Fitting a helical minibinder to a Cro/C1-type helix-turn-helix protein

A protein surface that mixes hydrocarbon with charge poses a double problem. A binder must cover the nonpolar side chains, yet any charged group that it shields from water needs a polar partner in return. The target here, a Cro/C1-type HTH DNA-binding domain-containing protein from Desulfotignum phosphitoxidans DSM 13687, presented such a surface, with leucines and aromatic rings lying among acidic and basic residues.

Target sequence: MKGKNLYQALSEEFENDIEYKIEYKILEITEQICSVMKERQITRAELSRKLGTSKTAVTKMLDGSTNFTLRRLIKIADALEKEFDIHLTRDPGEGLI

Starting binder, 63 residues forming two helices joined by a loop: VSPAEVARALHFLRMFELLVALVEMDDPDEEDEEARAYLRRLREESERIVDEYEAERERERRQ

A model of the two together, with the target as the first chain:
Amino acid sequence: MKGKNLYQALSEEFENDIEYKIEYKILEITEQICSVMKERQITRAELSRKLGTSKTAVTKMLDGSTNFTLRRLIKIADALEKEFDIHLTRDPGEGLI
Amino acid sequence: VSPAEVARALHFLRMFELLVALVEMDDPDEEDEEARAYLRRLREESERIVDEYEAERERERRQ
Repeated sequence: MKGKNLYQALSEEFENDIEYKIEYKILEITEQICSVMKERQITRAELSRKLGTSKTAVTKMLDGSTNFTLRRLIKIADALEKEFDIHLTRDPGEGLI
Repeated sequence: VSPAEVARALHFLRMFELLVALVEMDDPDEEDEEARAYLRRLREESERIVDEYEAERERERRQ
């Protein structure tokens, strides 16, 4: 598929690029937030009330363009009744065993 | 077009169906029409960014 091939090519060429790494992490956390909302049936209306914002602001927040602050991530996790943890894990190149 | 811009565009295209599903979880109303229009517009913009990047790569291969 065209999109899949391009995605692989970008990953292979830019996996060590700091800006590419940043965008990928934004993707990961945004997907987790959306997945939790879907799993728990937490609507945009509910999340917007808990965060003190609008449904529109929530939609834009989740479109993948948001570099979340730590403050915002913790507030979102609290609203979703989830814990938010961050760990510096392994040196680059260490396997997951 | 930078690698970060293309990554963000591909990211959105990957997320599009999940975002639409979240919009559909709310009761349908006028605000949700705006949300769907916004997401569709972003999809079109993301597709243009990806197309521009691919065209640029193709030109460079031919040189």

At each step, a script made one replacement in the current lead, the best design up to that point. All structures and binding outcomes were computational estimates, and none was measured.

Step 1. L19G, in the binder's first helix, was computed to be unfavorable. Leu19 had rested against target Leu62, whereas glycine made no lasting contact. A new contact between binder Ala35 and target Thr59 did not compensate. Glycine both removes a hydrophobic side chain and makes a helix more flexible, and either effect could have contributed. The starting design remained the current lead.

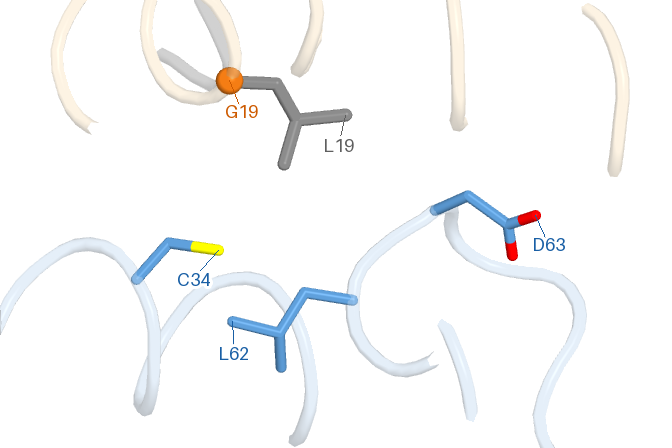
L19G near target Cys34, Leu62 and Asp63, with the old side chain in gray, the new residue in orange and the target's residues in blue. Dashes in these pictures mark polar contacts in a single prediction; a bond that most other predictions lack is treated as absent in the text.

Step 2. With E31Q, early in the second helix, predicted binding was essentially unchanged. Binder Glu31 had lain against target Lys55. The similarly sized but neutral glutamine found no steady partner, and the salt bridge from binder Asp29 to Lys55 also disappeared. These contacts apparently added little in this design, and the replacement was not kept.

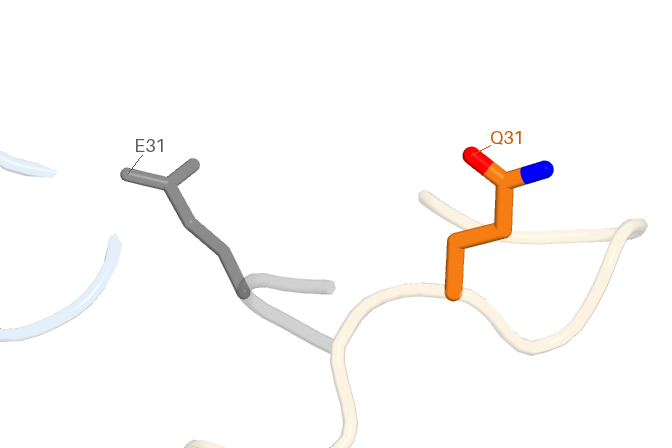
E31Q, with the old binder laid onto the new pose and no target residue near enough to be drawn.

Step 3. The modelled interaction got weaker with M25Y, at the end of the first helix. Met25 had touched target Lys38, Gln41 and Thr43, and tyrosine reached only the latter two. Elsewhere, binder Leu19 gained contact with target Asp63, and binder Asp29 lost its salt bridge to target Lys55. A broad, rigid ring may have fitted here less well than an aliphatic chain, so methionine stayed.

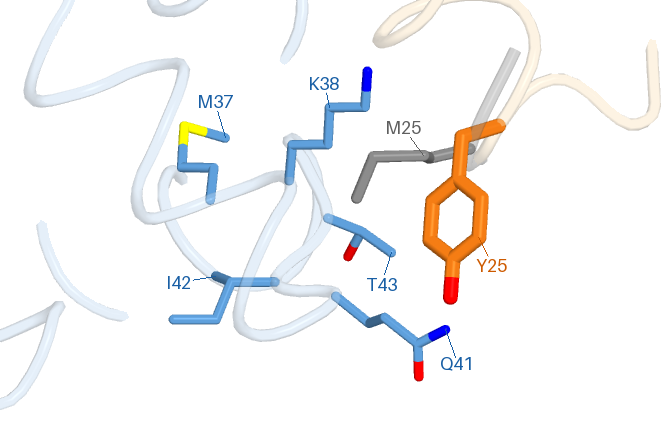
M25Y beside target Met37, Lys38, Gln41, Ile42 and Thr43.

Step 4. The loop variant D26Y was predicted to bind more weakly. Asp26 had nestled against target Thr43 and Arg44, hydrogen-bonding to the backbone of Arg44 and Ala45 while forming a salt bridge with Arg44. Tyrosine merely grazed Thr43, and binder Met25 slipped off target Lys38. A short carboxylate can accept backbone hydrogen bonds and pair with a positive charge at once, a combination that tyrosine could not supply. That probably explained the loss.

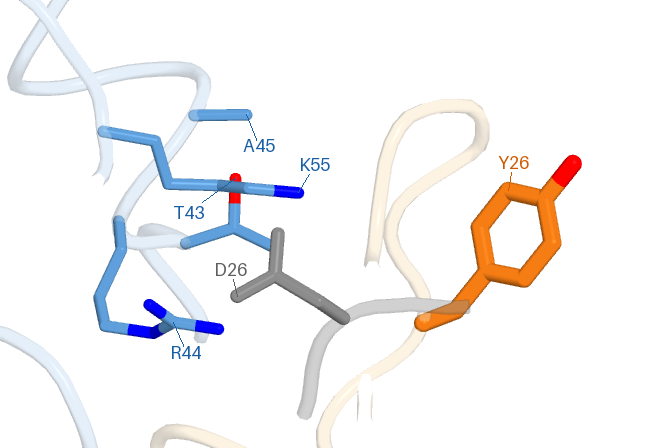
D26Y with target Thr43, Arg44, Ala45 and Lys55.

Step 5. L10A, in the first helix, came out about even by the score. Like the binder's Leu10, alanine contacted target Leu6 and Tyr7, and its backbone added a hydrogen bond to Tyr7. Binder Pro3 reached target Asp17 and binder Tyr53 engaged target Glu13 and Phe14, while binder Glu54 left target Leu6. The new contacts may have offset the smaller hydrophobic surface. Leucine was retained.

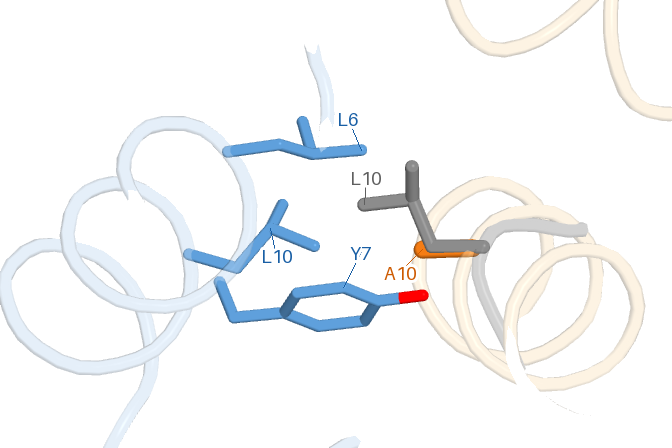
L10A facing target Leu6, Tyr7 and Leu10.

Step 6. R14K, midway along the first helix, made no appreciable difference to predicted binding. Arg14 had formed a salt bridge with the target's Glu31, and lysine preserved it, while binder Leu10 picked up a contact with target Gly3. One long, positive side chain seemed to serve as well as the other, and the current lead stayed as it was.

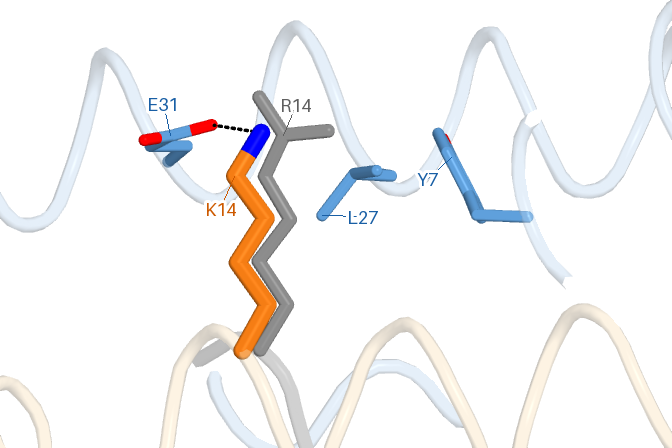
R14K near target Tyr7, Leu27 and Glu31.

Step 7. R14M, at the same position, was computed to be favorable. Methionine gave up the salt bridge to target Glu31 and settled against the ring of target Tyr7. Exposed ion pairs often yield little because water already solvates both partners, whereas a flexible thioether suits an aromatic surface. With lysine no better than arginine, the likely lesson was that this neighborhood preferred a nonpolar chain to a positive one. The R14M design became the current lead.

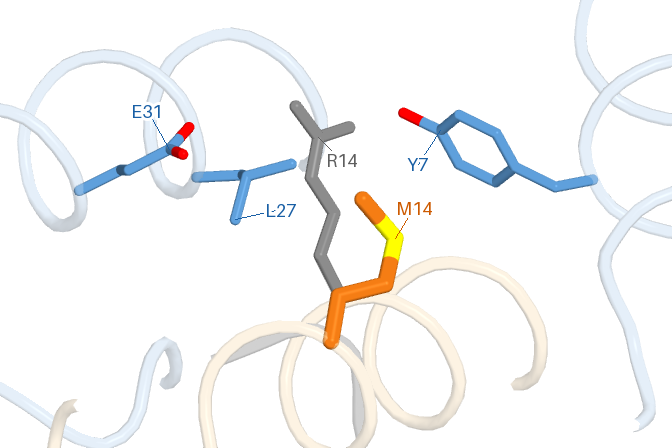
R14M near target Tyr7, Leu27 and Glu31.

Step 8. L10A, now made alongside Met14, was inferior by the score. In the current lead, binder Leu10 covered target Gly3, Leu6 and Tyr7, but alanine held only Tyr7. Binder His11 also lost its hydrogen bond to Tyr7 and its packing against target Tyr7 and Glu23. New contacts from binder Met14 to target Gly3 and Lys4, and from binder Val50 to target Leu6, seemingly fell short of repairing the patch. A replacement tolerated in step 5 had become costly once a neighbor changed.

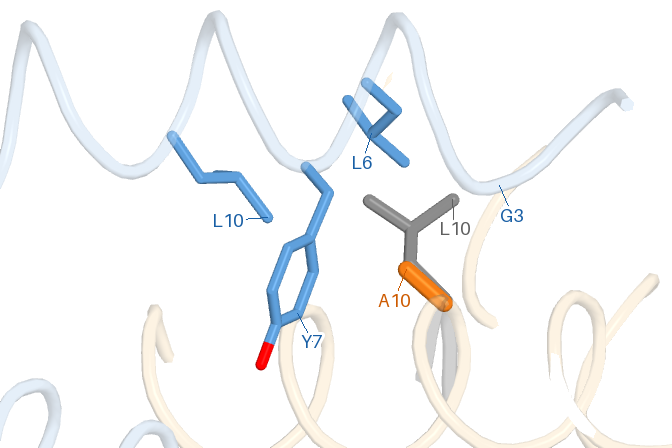
L10A in the Met14 design, with target Gly3, Leu6, Tyr7 and Leu10.

Step 9. L42Q, in the second helix, weakened the modelled interaction. Leu42 had pressed against target Asp63, which glutamine hardly reached. Although an amide can hydrogen-bond to a carboxylate, no such bond appeared. Leucine's shape and nonpolar bulk probably mattered more here than matching the polarity of its partner, and it was kept.

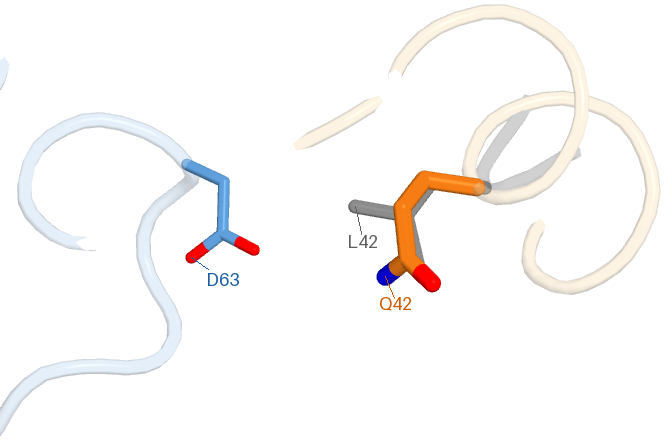
L42Q opposite target Asp63.

Step 10. M25L was computed to be roughly neutral and was not carried forward. Of methionine's contacts with target Lys38, Gln41 and Thr43, leucine retained only the one with Gln41. Another aliphatic side chain could thus stand in at the end of the first helix without reproducing every contact. This suggested that losing Lys38 was not in itself what had hurt the tyrosine variant.

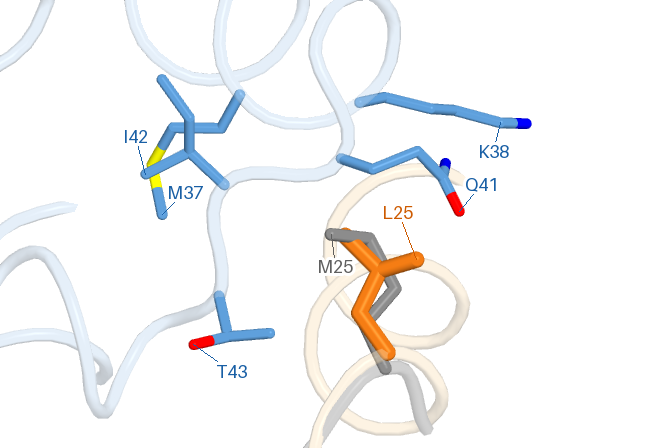
M25L beside target Met37, Lys38, Gln41, Ile42 and Thr43.

Step 11. Weaker binding was predicted for M25D. Aspartate exchanged methionine's packing against target Lys38, Gln41 and Thr43 for a salt bridge with Lys38, and binder Asp26 switched from packing against Thr43 to hydrogen-bonding with it. These polar gains may not have repaid the cost of drawing a carboxylate partly out of water beside other acidic residues. Among the side chains tried at position 25, the uncharged aliphatic ones fared best.

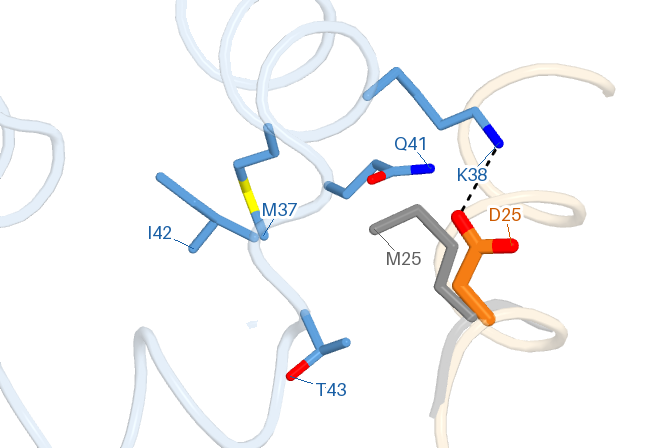
M25D beside target Met37, Lys38, Gln41, Ile42 and Thr43.

Step 12. With D32S, near the start of the second helix, the binder was predicted to bind more tightly. Asp32 had formed salt bridges with target Arg44 and Lys55, both of which serine only brushed. The binder's neighboring Glu31 took over those salt bridges, while binder Asp26 lost its packing against target Thr43. The adjacent carboxylates may have been competing for the same positive groups, so that removing one let the better-placed one engage. This design, carrying R14M and D32S, became the current lead.

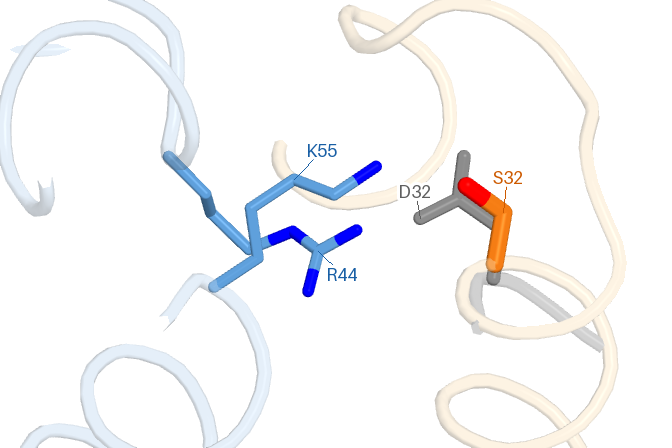
D32S with target Arg44 and Lys55.

Step 13. E31D, which shortened that neighboring binder side chain by one methylene group, was computed to be unfavorable. Aspartate kept glutamate's salt bridges to target Arg44 and Lys55, its packing against Lys55 and its hydrogen bond to Thr56, so the local contacts did not explain the result. Binder Leu39 did lose touch with target Thr59, perhaps because the helix shifted to bring the shorter acid within reach.

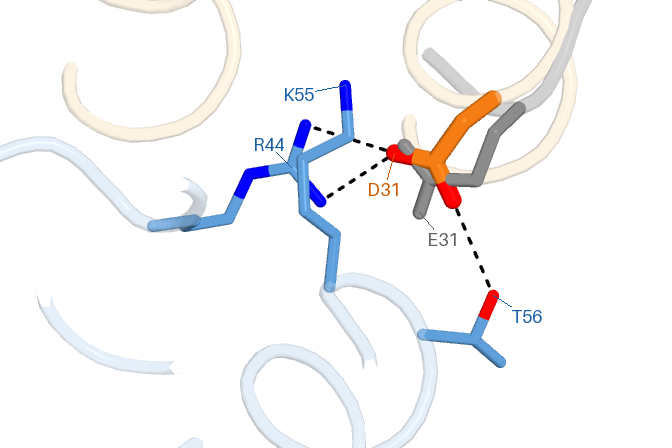
E31D with target Arg44, Lys55 and Thr56.

Step 14. The modelled interaction held about steady with V6A, near the start of the first helix. Val6 had leaned on the target's Leu10, which alanine scarcely touched, and binder His11 lost its hydrogen bond to target Tyr7. Neither contact appeared essential, which also made that hydrogen bond unlikely to account for step 8 alone. Valine stayed in the current lead.

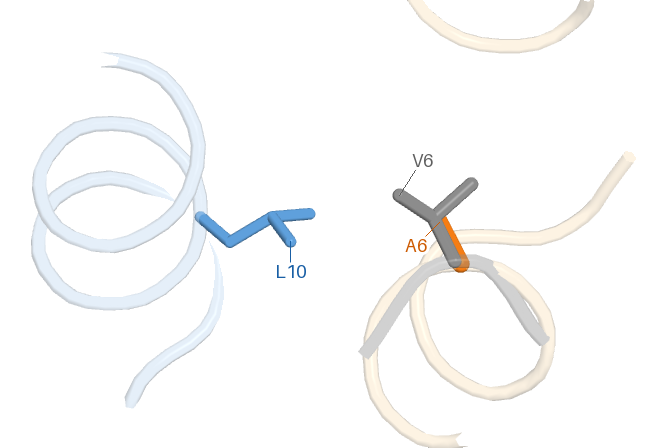
V6A opposite target Leu10.

Step 15. L10A, this time in the design containing both Met14 and Ser32, was predicted to weaken binding. Binder Leu10 had sat against target Leu6 and Tyr7, whereas alanine made only glancing contact with Gly3 and Tyr7. Binder Val6 and Val50 moved onto target Leu6 as binder Glu54 left it, and the hydrogen bond from binder His11 to Tyr7 was lost. In both designs containing Met14, leucine's bulk seemed necessary to cover this patch well.

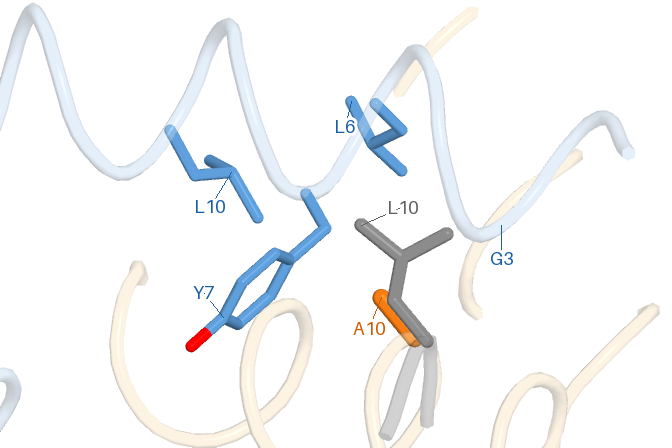
L10A in the Met14 and Ser32 design, with target Gly3, Leu6, Tyr7 and Leu10.

Step 16. By the score, S32W was comparable to the current lead, and it was not adopted. Serine had only skimmed target Arg44 and Lys55, and tryptophan likewise skimmed Arg44. Binder Leu10 and Tyr38 gained contacts with target Gly3 and Thr59, respectively, while binder Glu31 lost its hydrogen bond to target Thr56. Since such different neutral residues fared alike, the benefit in step 12 probably came from removing aspartate, with little owed to serine itself.

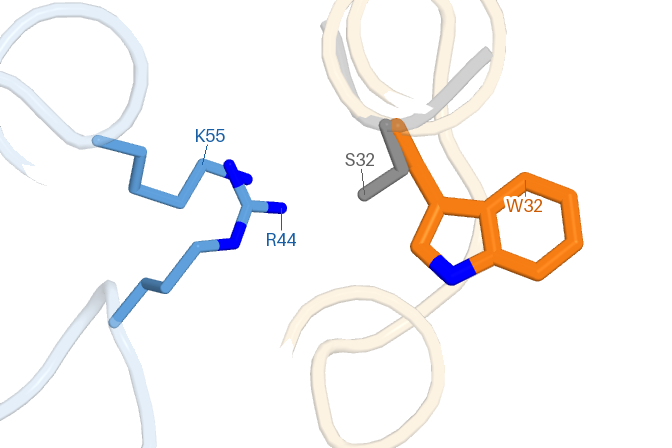
S32W with target Arg44 and Lys55.

Step 17. V23P, late in the first helix, was computed to be strongly unfavorable. Val23 had contacted target Arg44, but proline lay against Gln41, Ile42 and Thr43. Binder Met25 lost its hold on target Lys38, Gln41 and Thr43, as binder Ala21 moved onto Lys38 and binder Glu24 met Thr43 and the backbone of Arg44. Proline lacks the amide hydrogen needed for helical hydrogen bonding, so it probably distorted the end of the helix and displaced this part of the interface.

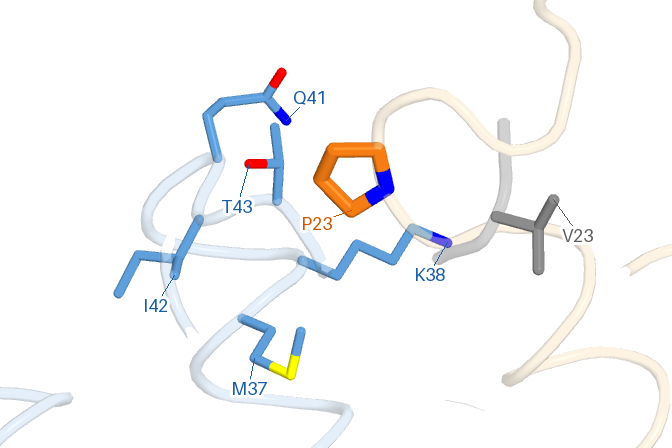
V23P, with the old binder laid onto the new pose, near target Met37, Lys38, Gln41, Ile42 and Thr43.

Step 18. The V6F variant was inferior by the score. Phenylalanine kept valine's contact with target Leu10 and extended to target Leu6, but binder Tyr53 lost its packing against both. The new ring apparently competed for a surface that the second helix already covered. Given that alanine had been tolerated, excess bulk seemed the greater risk at position 6.

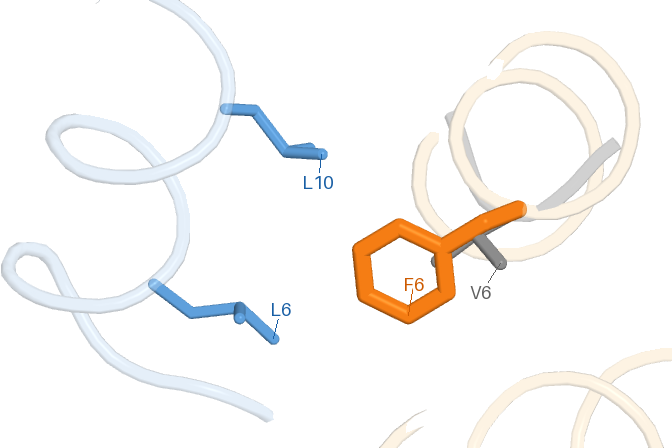
V6F facing target Leu6 and Leu10.

Step 19. The charge reversal E31K made the modelled interaction weaker. Binder Glu31 had paired with target Arg44 and Lys55 and hydrogen-bonded to Thr56, while lysine made only marginal contact with Lys55 and Thr56. An added contact between binder Tyr38 and target Thr59 did not make up the difference. Lost salt bridges and repulsion between like charges were the likely causes, and glutamate was retained.

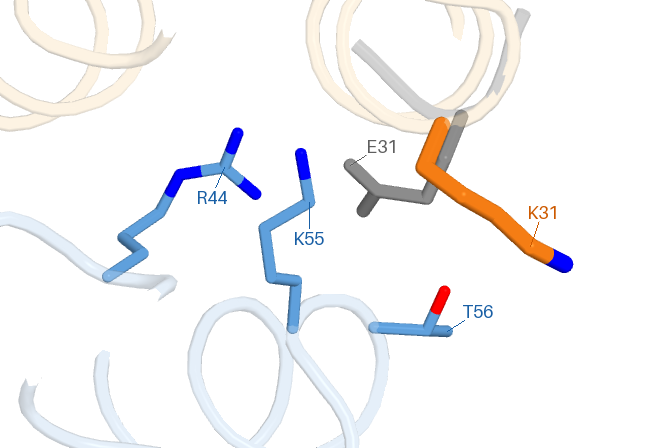
E31K with target Arg44, Lys55 and Thr56.

The best design overall carried R14M and D32S and was predicted to bind far more tightly than the starting binder, with a confidently modelled interface.

Final sequence: VSPAEVARALHFLMMFELLVALVEMDDPDEESEEARAYLRRLREESERIVDEYEAERERERRQ

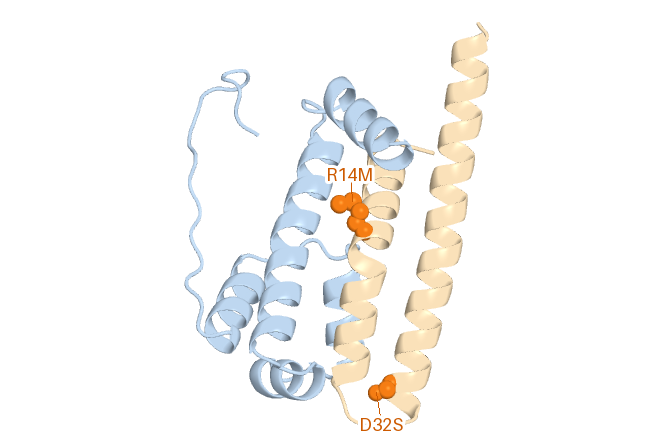
The whole final complex, with the target in pale blue, the binder in pale orange and the changed side chains, Met14 and Ser32, as orange spheres.

Along the binder's first helix, the predictions favored a largely nonpolar face. Leu10 covered target Leu6 and Tyr7, Leu19 met target Leu62, and the untested Met15, Leu18 and Leu22 gathered around target Cys34. Methionine was preferred to a positive residue at position 14, although its contact with target Tyr7 did not persist in the final model, so its benefit may have been partly indirect. Position 6 suited valine or alanine, and position 25 suited methionine or leucine. On the second helix, Leu42 was favored against target Asp63, and Tyr53 appeared to need room to reach target Leu6 and Leu10.

Around target Arg44 and Lys55, the predictions favored precisely placed acids: aspartate at binder position 26, glutamate at 31 and a neutral residue at 32. They argued against shortening Glu31 or reversing its charge, putting glycine at 19 or proline at 23, placing aromatic rings at 6, 25 or 26, making 25 acidic or 42 polar, and trimming Leu10 once Met14 was present. Overall, the modelled target favored intact helices with well-fitted aliphatic side chains, and rewarded a salt bridge only at certain positions.